The target was a Swiss Army Knife 2H phosphoesterase domain-containing protein, represented by this sequence: MTEYIEIRGYLDYDPDRQNMKNRTQYWCVLQLPNDLVRYYQYFVRKEHHVDMQMPAWGAHVSIIRGEKPDDNHIHLWKKYHKQKFTIRFNPYIDQVKDKKQSGSFYIINFESPELMKIREELGLSVHNDFHLTIGRTYYD

The starting design was a 69-residue minibinder: SAEERRANGPRLQVEIVSESGEYRATLTVYEDDDGNIEVVIEPEQDVDSEEMRNLLAILGRFAFVFLNN

All structures and binding effects described here were computed, not measured. The site had two main parts. One was the target's N-terminal strand, where the hydrophobic Ile5 and Ile7 lay near the acidic Glu3 and Glu6. The other was a helix presenting Asp35, Leu36, Arg38 and the aromatic Tyr39, Tyr42 and Phe43.

In the starting model, the binder's first strand paired with the target's strand through backbone hydrogen bonds, while its second helix and parts of its sheet met the target's helix. Each candidate was made from, and compared with, the best design up to that point, called the baseline.

Consider first Glu31Gln, in the binder's second strand. It was predicted to hurt binding to the target. Glu31 had formed a salt bridge with target Arg38 and had both touched and hydrogen-bonded to Tyr39. Glutamine has a similar shape but no charge, so loss of the salt bridge was a plausible cause. The candidate could not be placed reliably on the target, however, and its contacts remained unknown.

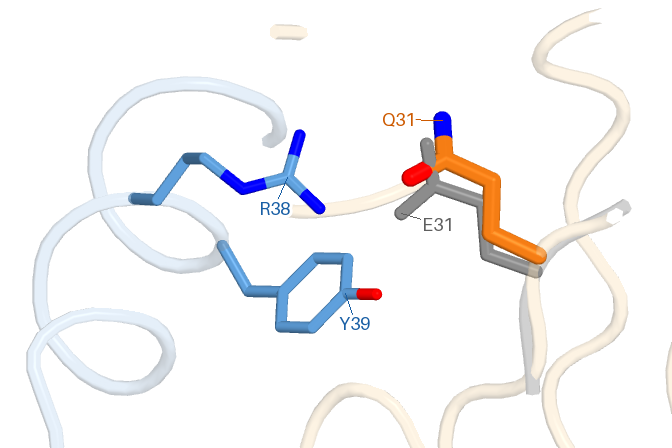
Glu31Gln is overlaid on the earlier pose beside target Arg38 and Tyr39, with the old side chain gray, the new one orange and target residues blue. Dashes in these pictures mark polar contacts in a single prediction; the text counts only contacts that most of the models share.

What Phe62Leu produced, in the binder's second helix, was weaker predicted binding. The phenylalanine had rested against target Ile5, Leu36, Tyr40 and Phe43, bridging both parts of the site. A smaller leucine may have been unable to span that surface, although this candidate also lacked a dependable binding geometry.

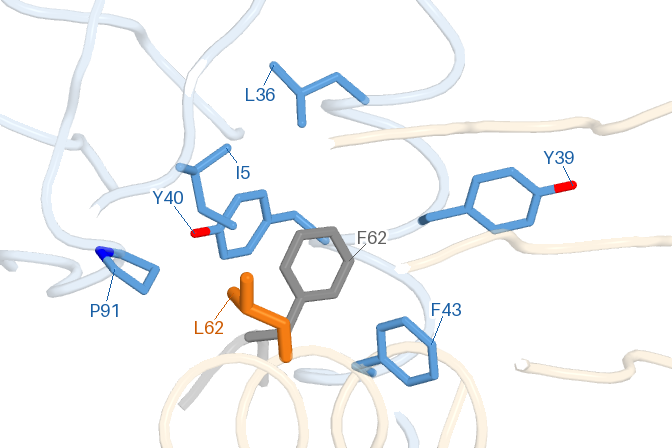
Phe62Leu is overlaid on the earlier pose among target Ile5, Leu36, Tyr39, Tyr40 and Phe43.

With Asn69Ile, at the binder's C-terminus, predicted affinity for the target worsened. Asn69 had made no consistent contact with the target, and the placement of the new candidate was uncertain, so contacts did not explain the result. The starting design remained the baseline.

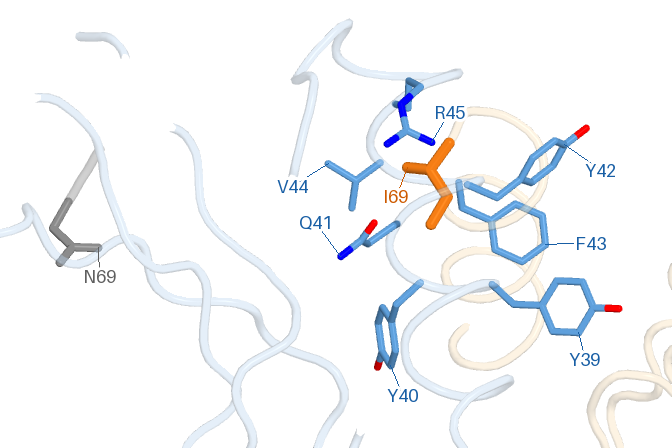
Asn69Ile is overlaid on the earlier pose, with target residues Tyr39 through Arg45.

Take next Glu15Ser, in the binder's first strand. It was predicted to help binding greatly, and the candidate became the baseline. Both residues made a backbone hydrogen bond with target Glu6, but serine removed a negative charge from beside that acidic residue, which may have relieved repulsion across the paired strands. The binder also shifted. Its Leu12 left target Leu36 and Tyr39 for Pro33, its Ile16 reached Ile5, and Tyr39 lost contact with binder Arg11 while gaining Phe62. The benefit may therefore have extended beyond the substituted position.

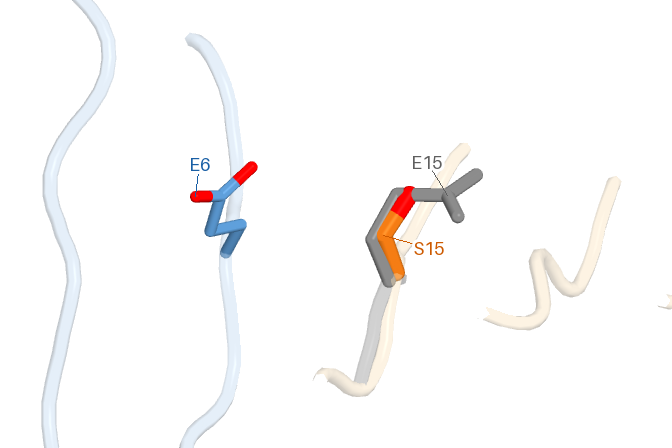
Glu15Ser is shown with target Glu6.

What Ser15Asn/Ile58Met produced was weaker modelled binding. Asn15 retained the backbone pairing with target Glu6 and added a further hydrogen bond to it, while Met58, in the second helix, lay against Glu3 as isoleucine had. These contacts did not account for the decline, and neither substitution could be blamed alone. An added hydrogen bond evidently did not guarantee a better candidate.

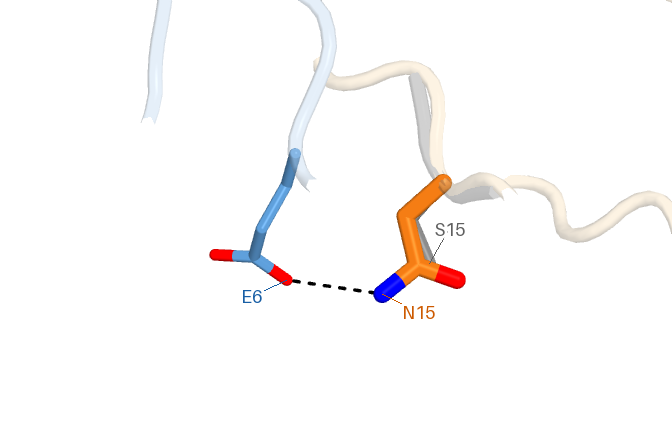
Ser15Asn is shown with target Glu6.

With Asn54Arg, in the second helix, computed affinity improved. A hydrogen bond from asparagine to target Glu3 became a salt bridge from arginine. The long, positively charged side chain probably complemented this acidic end of the site better than a neutral amide did. Arg54 was carried forward.

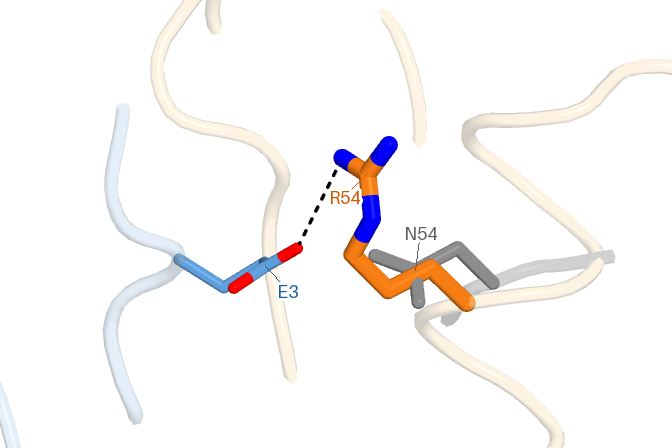
Asn54Arg is shown with target Glu3.

Consider Asn69Arg. It was predicted to hurt binding. In the current baseline, the terminal asparagine grazed target Tyr42, whereas arginine found no lasting partner. The loss of so faint a contact explained little, and Asn69 was retained.

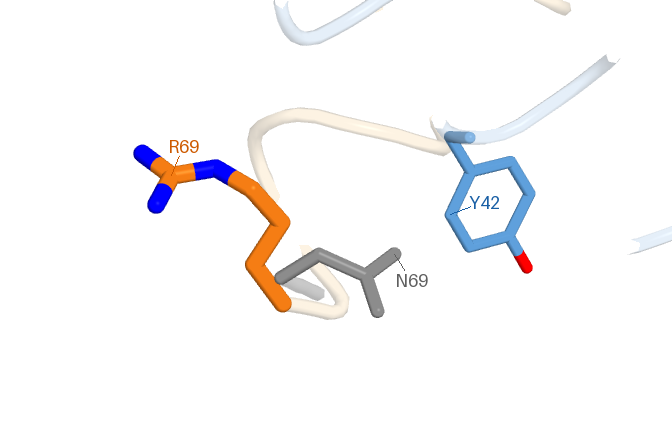
Asn69Arg is shown with target Tyr42.

The result of Arg54Leu was weaker predicted binding. Leucine still lay against target Glu3 but could offer its carboxylate neither a charge nor a hydrogen bond. Arginine had now outranked both a polar and a hydrophobic alternative, supporting the inference that charge pairing was what mattered here.

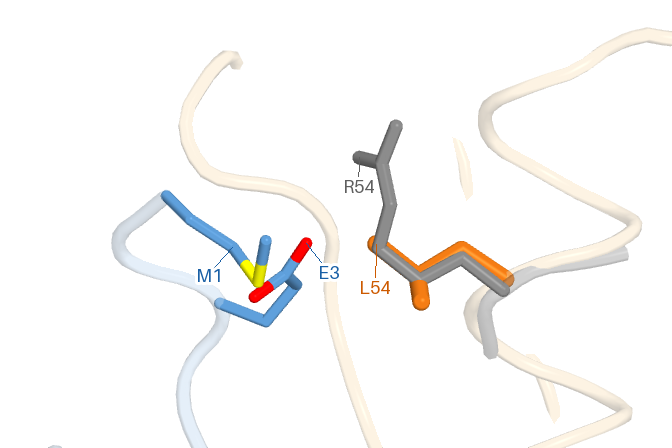
Arg54Leu is shown with target Met1 and Glu3.

With Leu12Phe/Arg24Lys, in the first and second strands, predicted affinity improved, and both substitutions entered the baseline. Leu12 had touched target Pro33, but the phenylalanine ring covered Ile7, Pro33, Asp35 and Leu36. Lys24 preserved arginine's salt bridge with Glu6. Elsewhere, binder Ile16 gained contact with target Tyr4, and binder Phe62 with Ile5. The broader packing made Phe12 the likelier contributor, although this candidate alone could not separate the two effects.

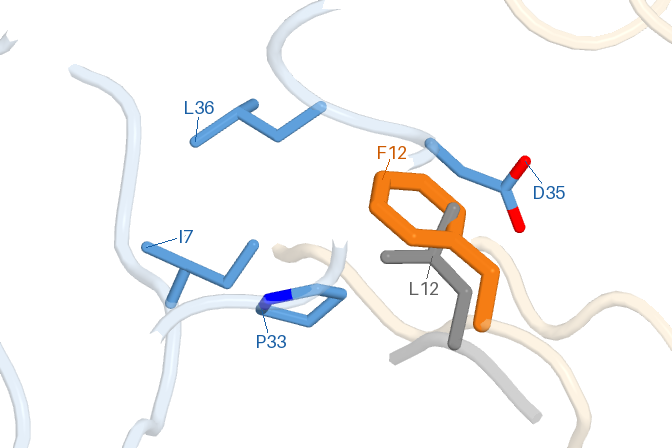
Leu12Phe is shown with target Ile7, Pro33, Asp35 and Leu36.

Turn to Ile58Val/Phe62Leu, which made two side chains of the second helix smaller. The pair was predicted to hurt binding. Val58 failed to maintain isoleucine's contacts with target Met1 and Glu3, and Leu62 kept Tyr39 but lost Ile5. Along the strand, binder Val14 and Ile16 parted from target Ile5 and Tyr4, respectively. Thinner packing was a reasonable explanation, though the share due to each substitution was unknown.

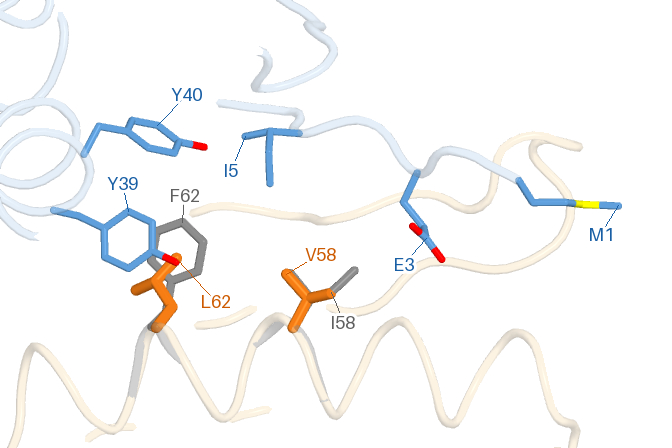
Ile58Val/Phe62Leu is shown with target Met1, Glu3, Ile5, Tyr39 and Tyr40.

With Arg61Lys/Asn69His, computed affinity was roughly maintained. Arg61, in the second helix, had only brushed target Tyr39 and Phe43, and lysine kept both the positive charge and the light contact with Tyr39. His69 rested on Tyr42, as asparagine did in this baseline. The similar contacts fitted the similar outcome, and neither substitution was kept.

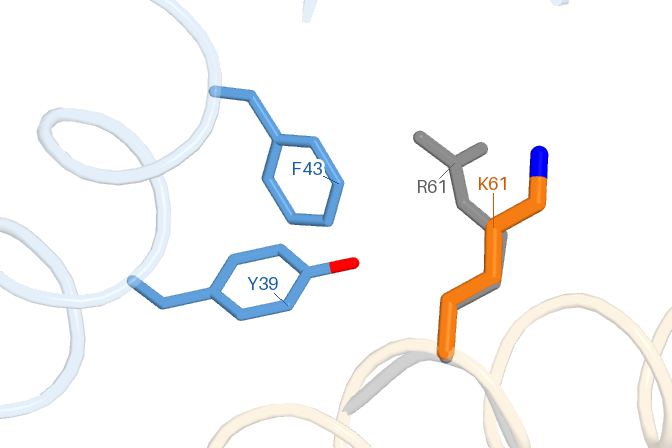
Arg61Lys is shown with target Tyr39 and Phe43.

Now take Phe12Trp. It was predicted to hurt binding severely. Tryptophan stayed against target Pro33 and Asp35 and formed a hydrogen bond with the latter, but it lost the hydrophobic Ile7 and Leu36. Binder Val14 and Ile16 also lost their contacts with target Ile5 and Tyr4. The larger indole apparently could not sit where the phenyl ring had, and its hydrogen bond did not compensate.

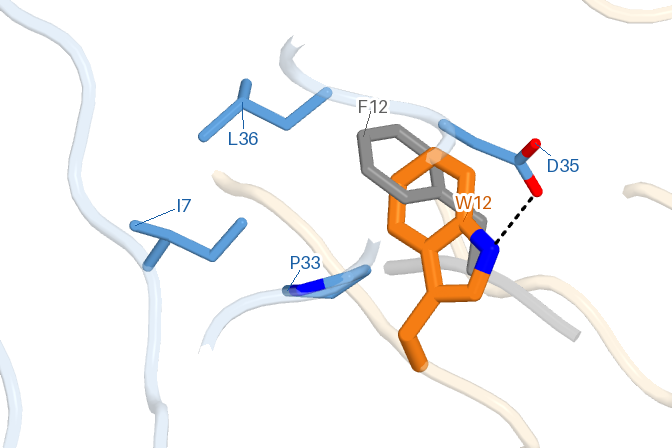
Phe12Trp is shown with target Ile7, Pro33, Asp35 and Leu36.

What Val14Leu/Ser18Ala produced was weaker modelled binding. Leu14, in the first strand, touched target Ile5 and Ile7 as valine had, and loop residue 18 remained at the fringe of Glu3 and Tyr4. Binder Ile16 lost target Tyr4, while binder Val17 and Arg54 gained packing against Glu6 and Glu3. No clear cause emerged from these contacts. Valine's greater preference for β-strands may have mattered, but neither substitution was tested alone.

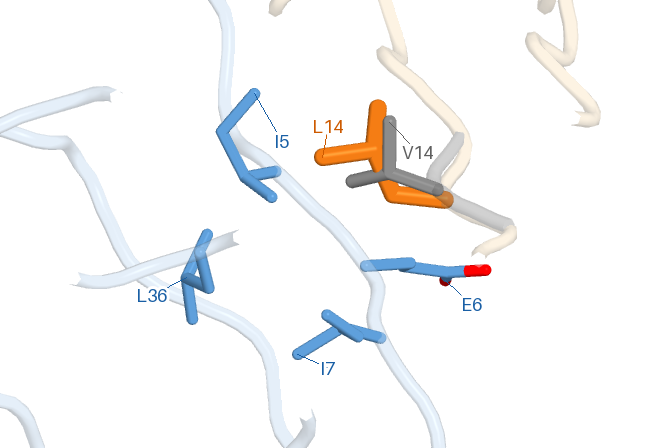
Val14Leu is shown with target Ile5, Glu6, Ile7 and Leu36.

With Phe12Tyr, predicted affinity worsened. Tyrosine reached the same target residues as phenylalanine, namely Ile7, Pro33, Asp35 and Leu36. The losses lay elsewhere: binder Val14 and Phe62 both left target Ile5, and binder Ile16 left Tyr4. Accommodating the hydroxyl may have disturbed the neighboring packing, or placed a polar group in unsuitable surroundings.

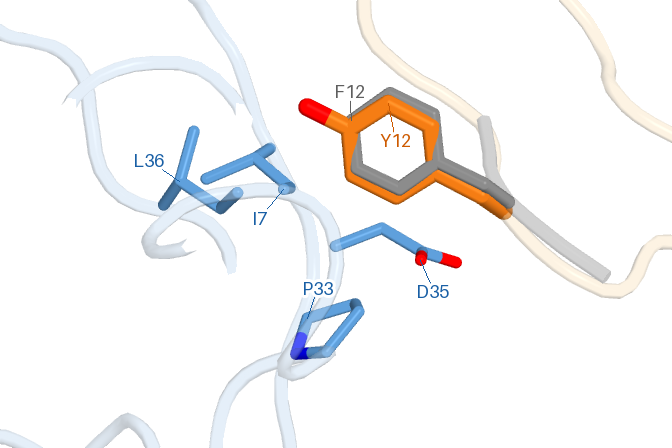
Phe12Tyr is shown with target Ile7, Pro33, Asp35 and Leu36.

Consider Val65Phe, in the second helix. It was predicted to help binding and was carried forward. In the baseline, valine lay against target Tyr39, Tyr42 and Phe43, whereas phenylalanine contacted Arg38, Tyr39 and Tyr42. A broad ring plausibly suited this surface of tyrosine and arginine side chains better. Binder Arg61 also settled against target Tyr39 and formed a salt bridge with Glu47, binder Val17 reached Arg88, and binder Arg11 moved away from the like-charged Arg38. Together, these changes seemed to outweigh the loss of target Ile5 by Val14 and of Tyr4 by Ile16.

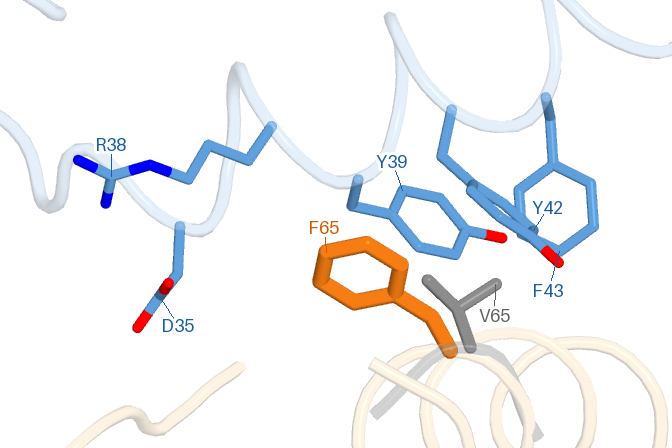
Val65Phe is shown with target Asp35, Arg38, Tyr39, Tyr42 and Phe43.

What the reversion Phe12Leu produced was weaker predicted binding. Leucine touched target Pro33 and Asp35 but fell short of Ile7 and Leu36. Binder Arg11 again approached target Arg38, Val17 exchanged packing against Arg88 for Tyr4, and Arg61 withdrew from Tyr39 and Phe43. Because Lys24 stayed in place, this comparison isolated position 12 and showed that phenylalanine was favored in its own right.

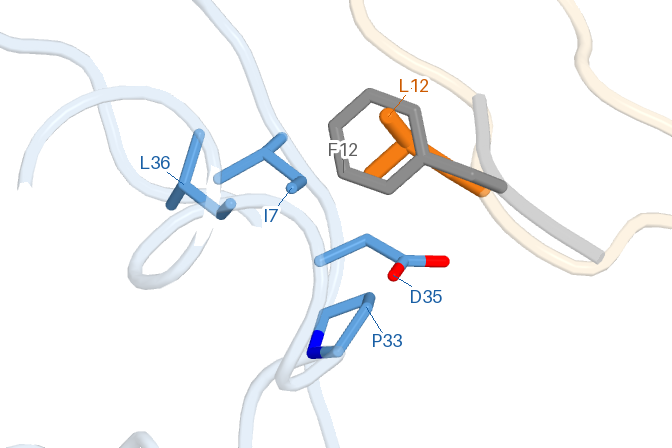
Phe12Leu is shown with target Ile7, Pro33, Asp35 and Leu36.

With Asn69Tyr, computed affinity stayed about the same. Tyrosine kept the contact with target Tyr42 and added a backbone hydrogen bond to Arg38. However, binder Arg61 lost its contacts with target Tyr39, Phe43 and Glu47, and binder Arg11 drew near the positive Arg38. Gains and losses may have cancelled, and the baseline was unchanged.

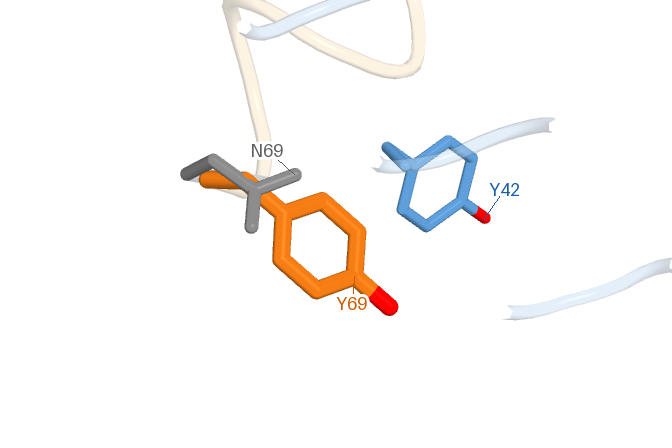
Asn69Tyr is shown with target Tyr42.

Turn to Phe62Ser. It was predicted to hurt binding severely. Serine still touched target Tyr39 and hydrogen-bonded to it, but no longer reached Ile5. Binder Arg61 lost its packing against target Tyr39 and Phe43, and binder Val17 lost Arg88. Taken with both candidates containing Leu62, this suggested that the position needed a large hydrophobic group to bridge the target's strand and helix.

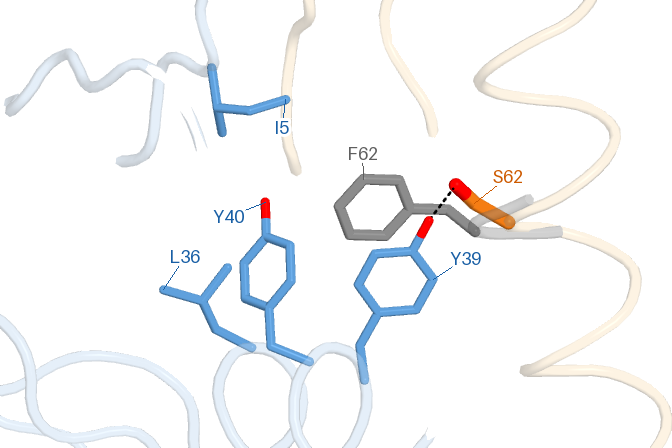
Phe62Ser is shown with target Ile5, Leu36, Tyr39 and Tyr40.

The best design overall carried Leu12Phe/Glu15Ser/Arg24Lys/Asn54Arg/Val65Phe. It ranked far above the start in predicted binding, and its interface was modelled with confidence.

Its sequence was: SAEERRANGPRFQVSIVSESGEYKATLTVYEDDDGNIEVVIEPEQDVDSEEMRRLLAILGRFAFFFLNN

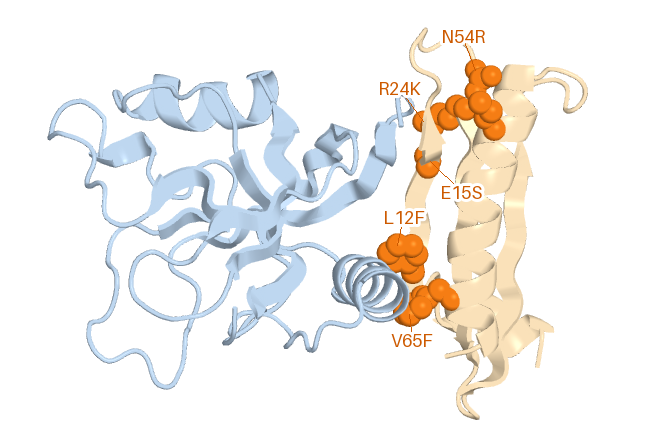
The whole final complex is shown with the target pale blue, the binder pale orange and the side chains that differ from the start as orange spheres.

Against this target, the predictions favored a binder strand paired through the backbones of residues 15 and 17 with target Glu6 and Tyr4. A small, neutral serine at position 15 was much preferred to glutamate. Positive side chains met the target's acidic groups, with Arg54 opposite Glu3, Lys24 opposite Glu6 and Arg11 opposite Asp35, although only at position 54 was the value of that charge tested directly.

The predictions also favored three binder phenylalanines: Phe12 against target Ile7, Pro33, Asp35 and Leu36, Phe62 between Ile5 and Tyr39, and Phe65 against Arg38, Tyr39 and Tyr42. Position 12 was selective, since leucine, tyrosine and especially tryptophan all ranked lower. Val14 and Ile58 were best retained, though that evidence came from paired substitutions. The choices to avoid were glutamate at 15, a neutral residue at 54, a smaller side chain at 62, and isoleucine or arginine at 69, where nothing tried surpassed asparagine. At both 12 and 62, exchanging hydrophobic packing for a new hydrogen bond was predicted to be a poor trade.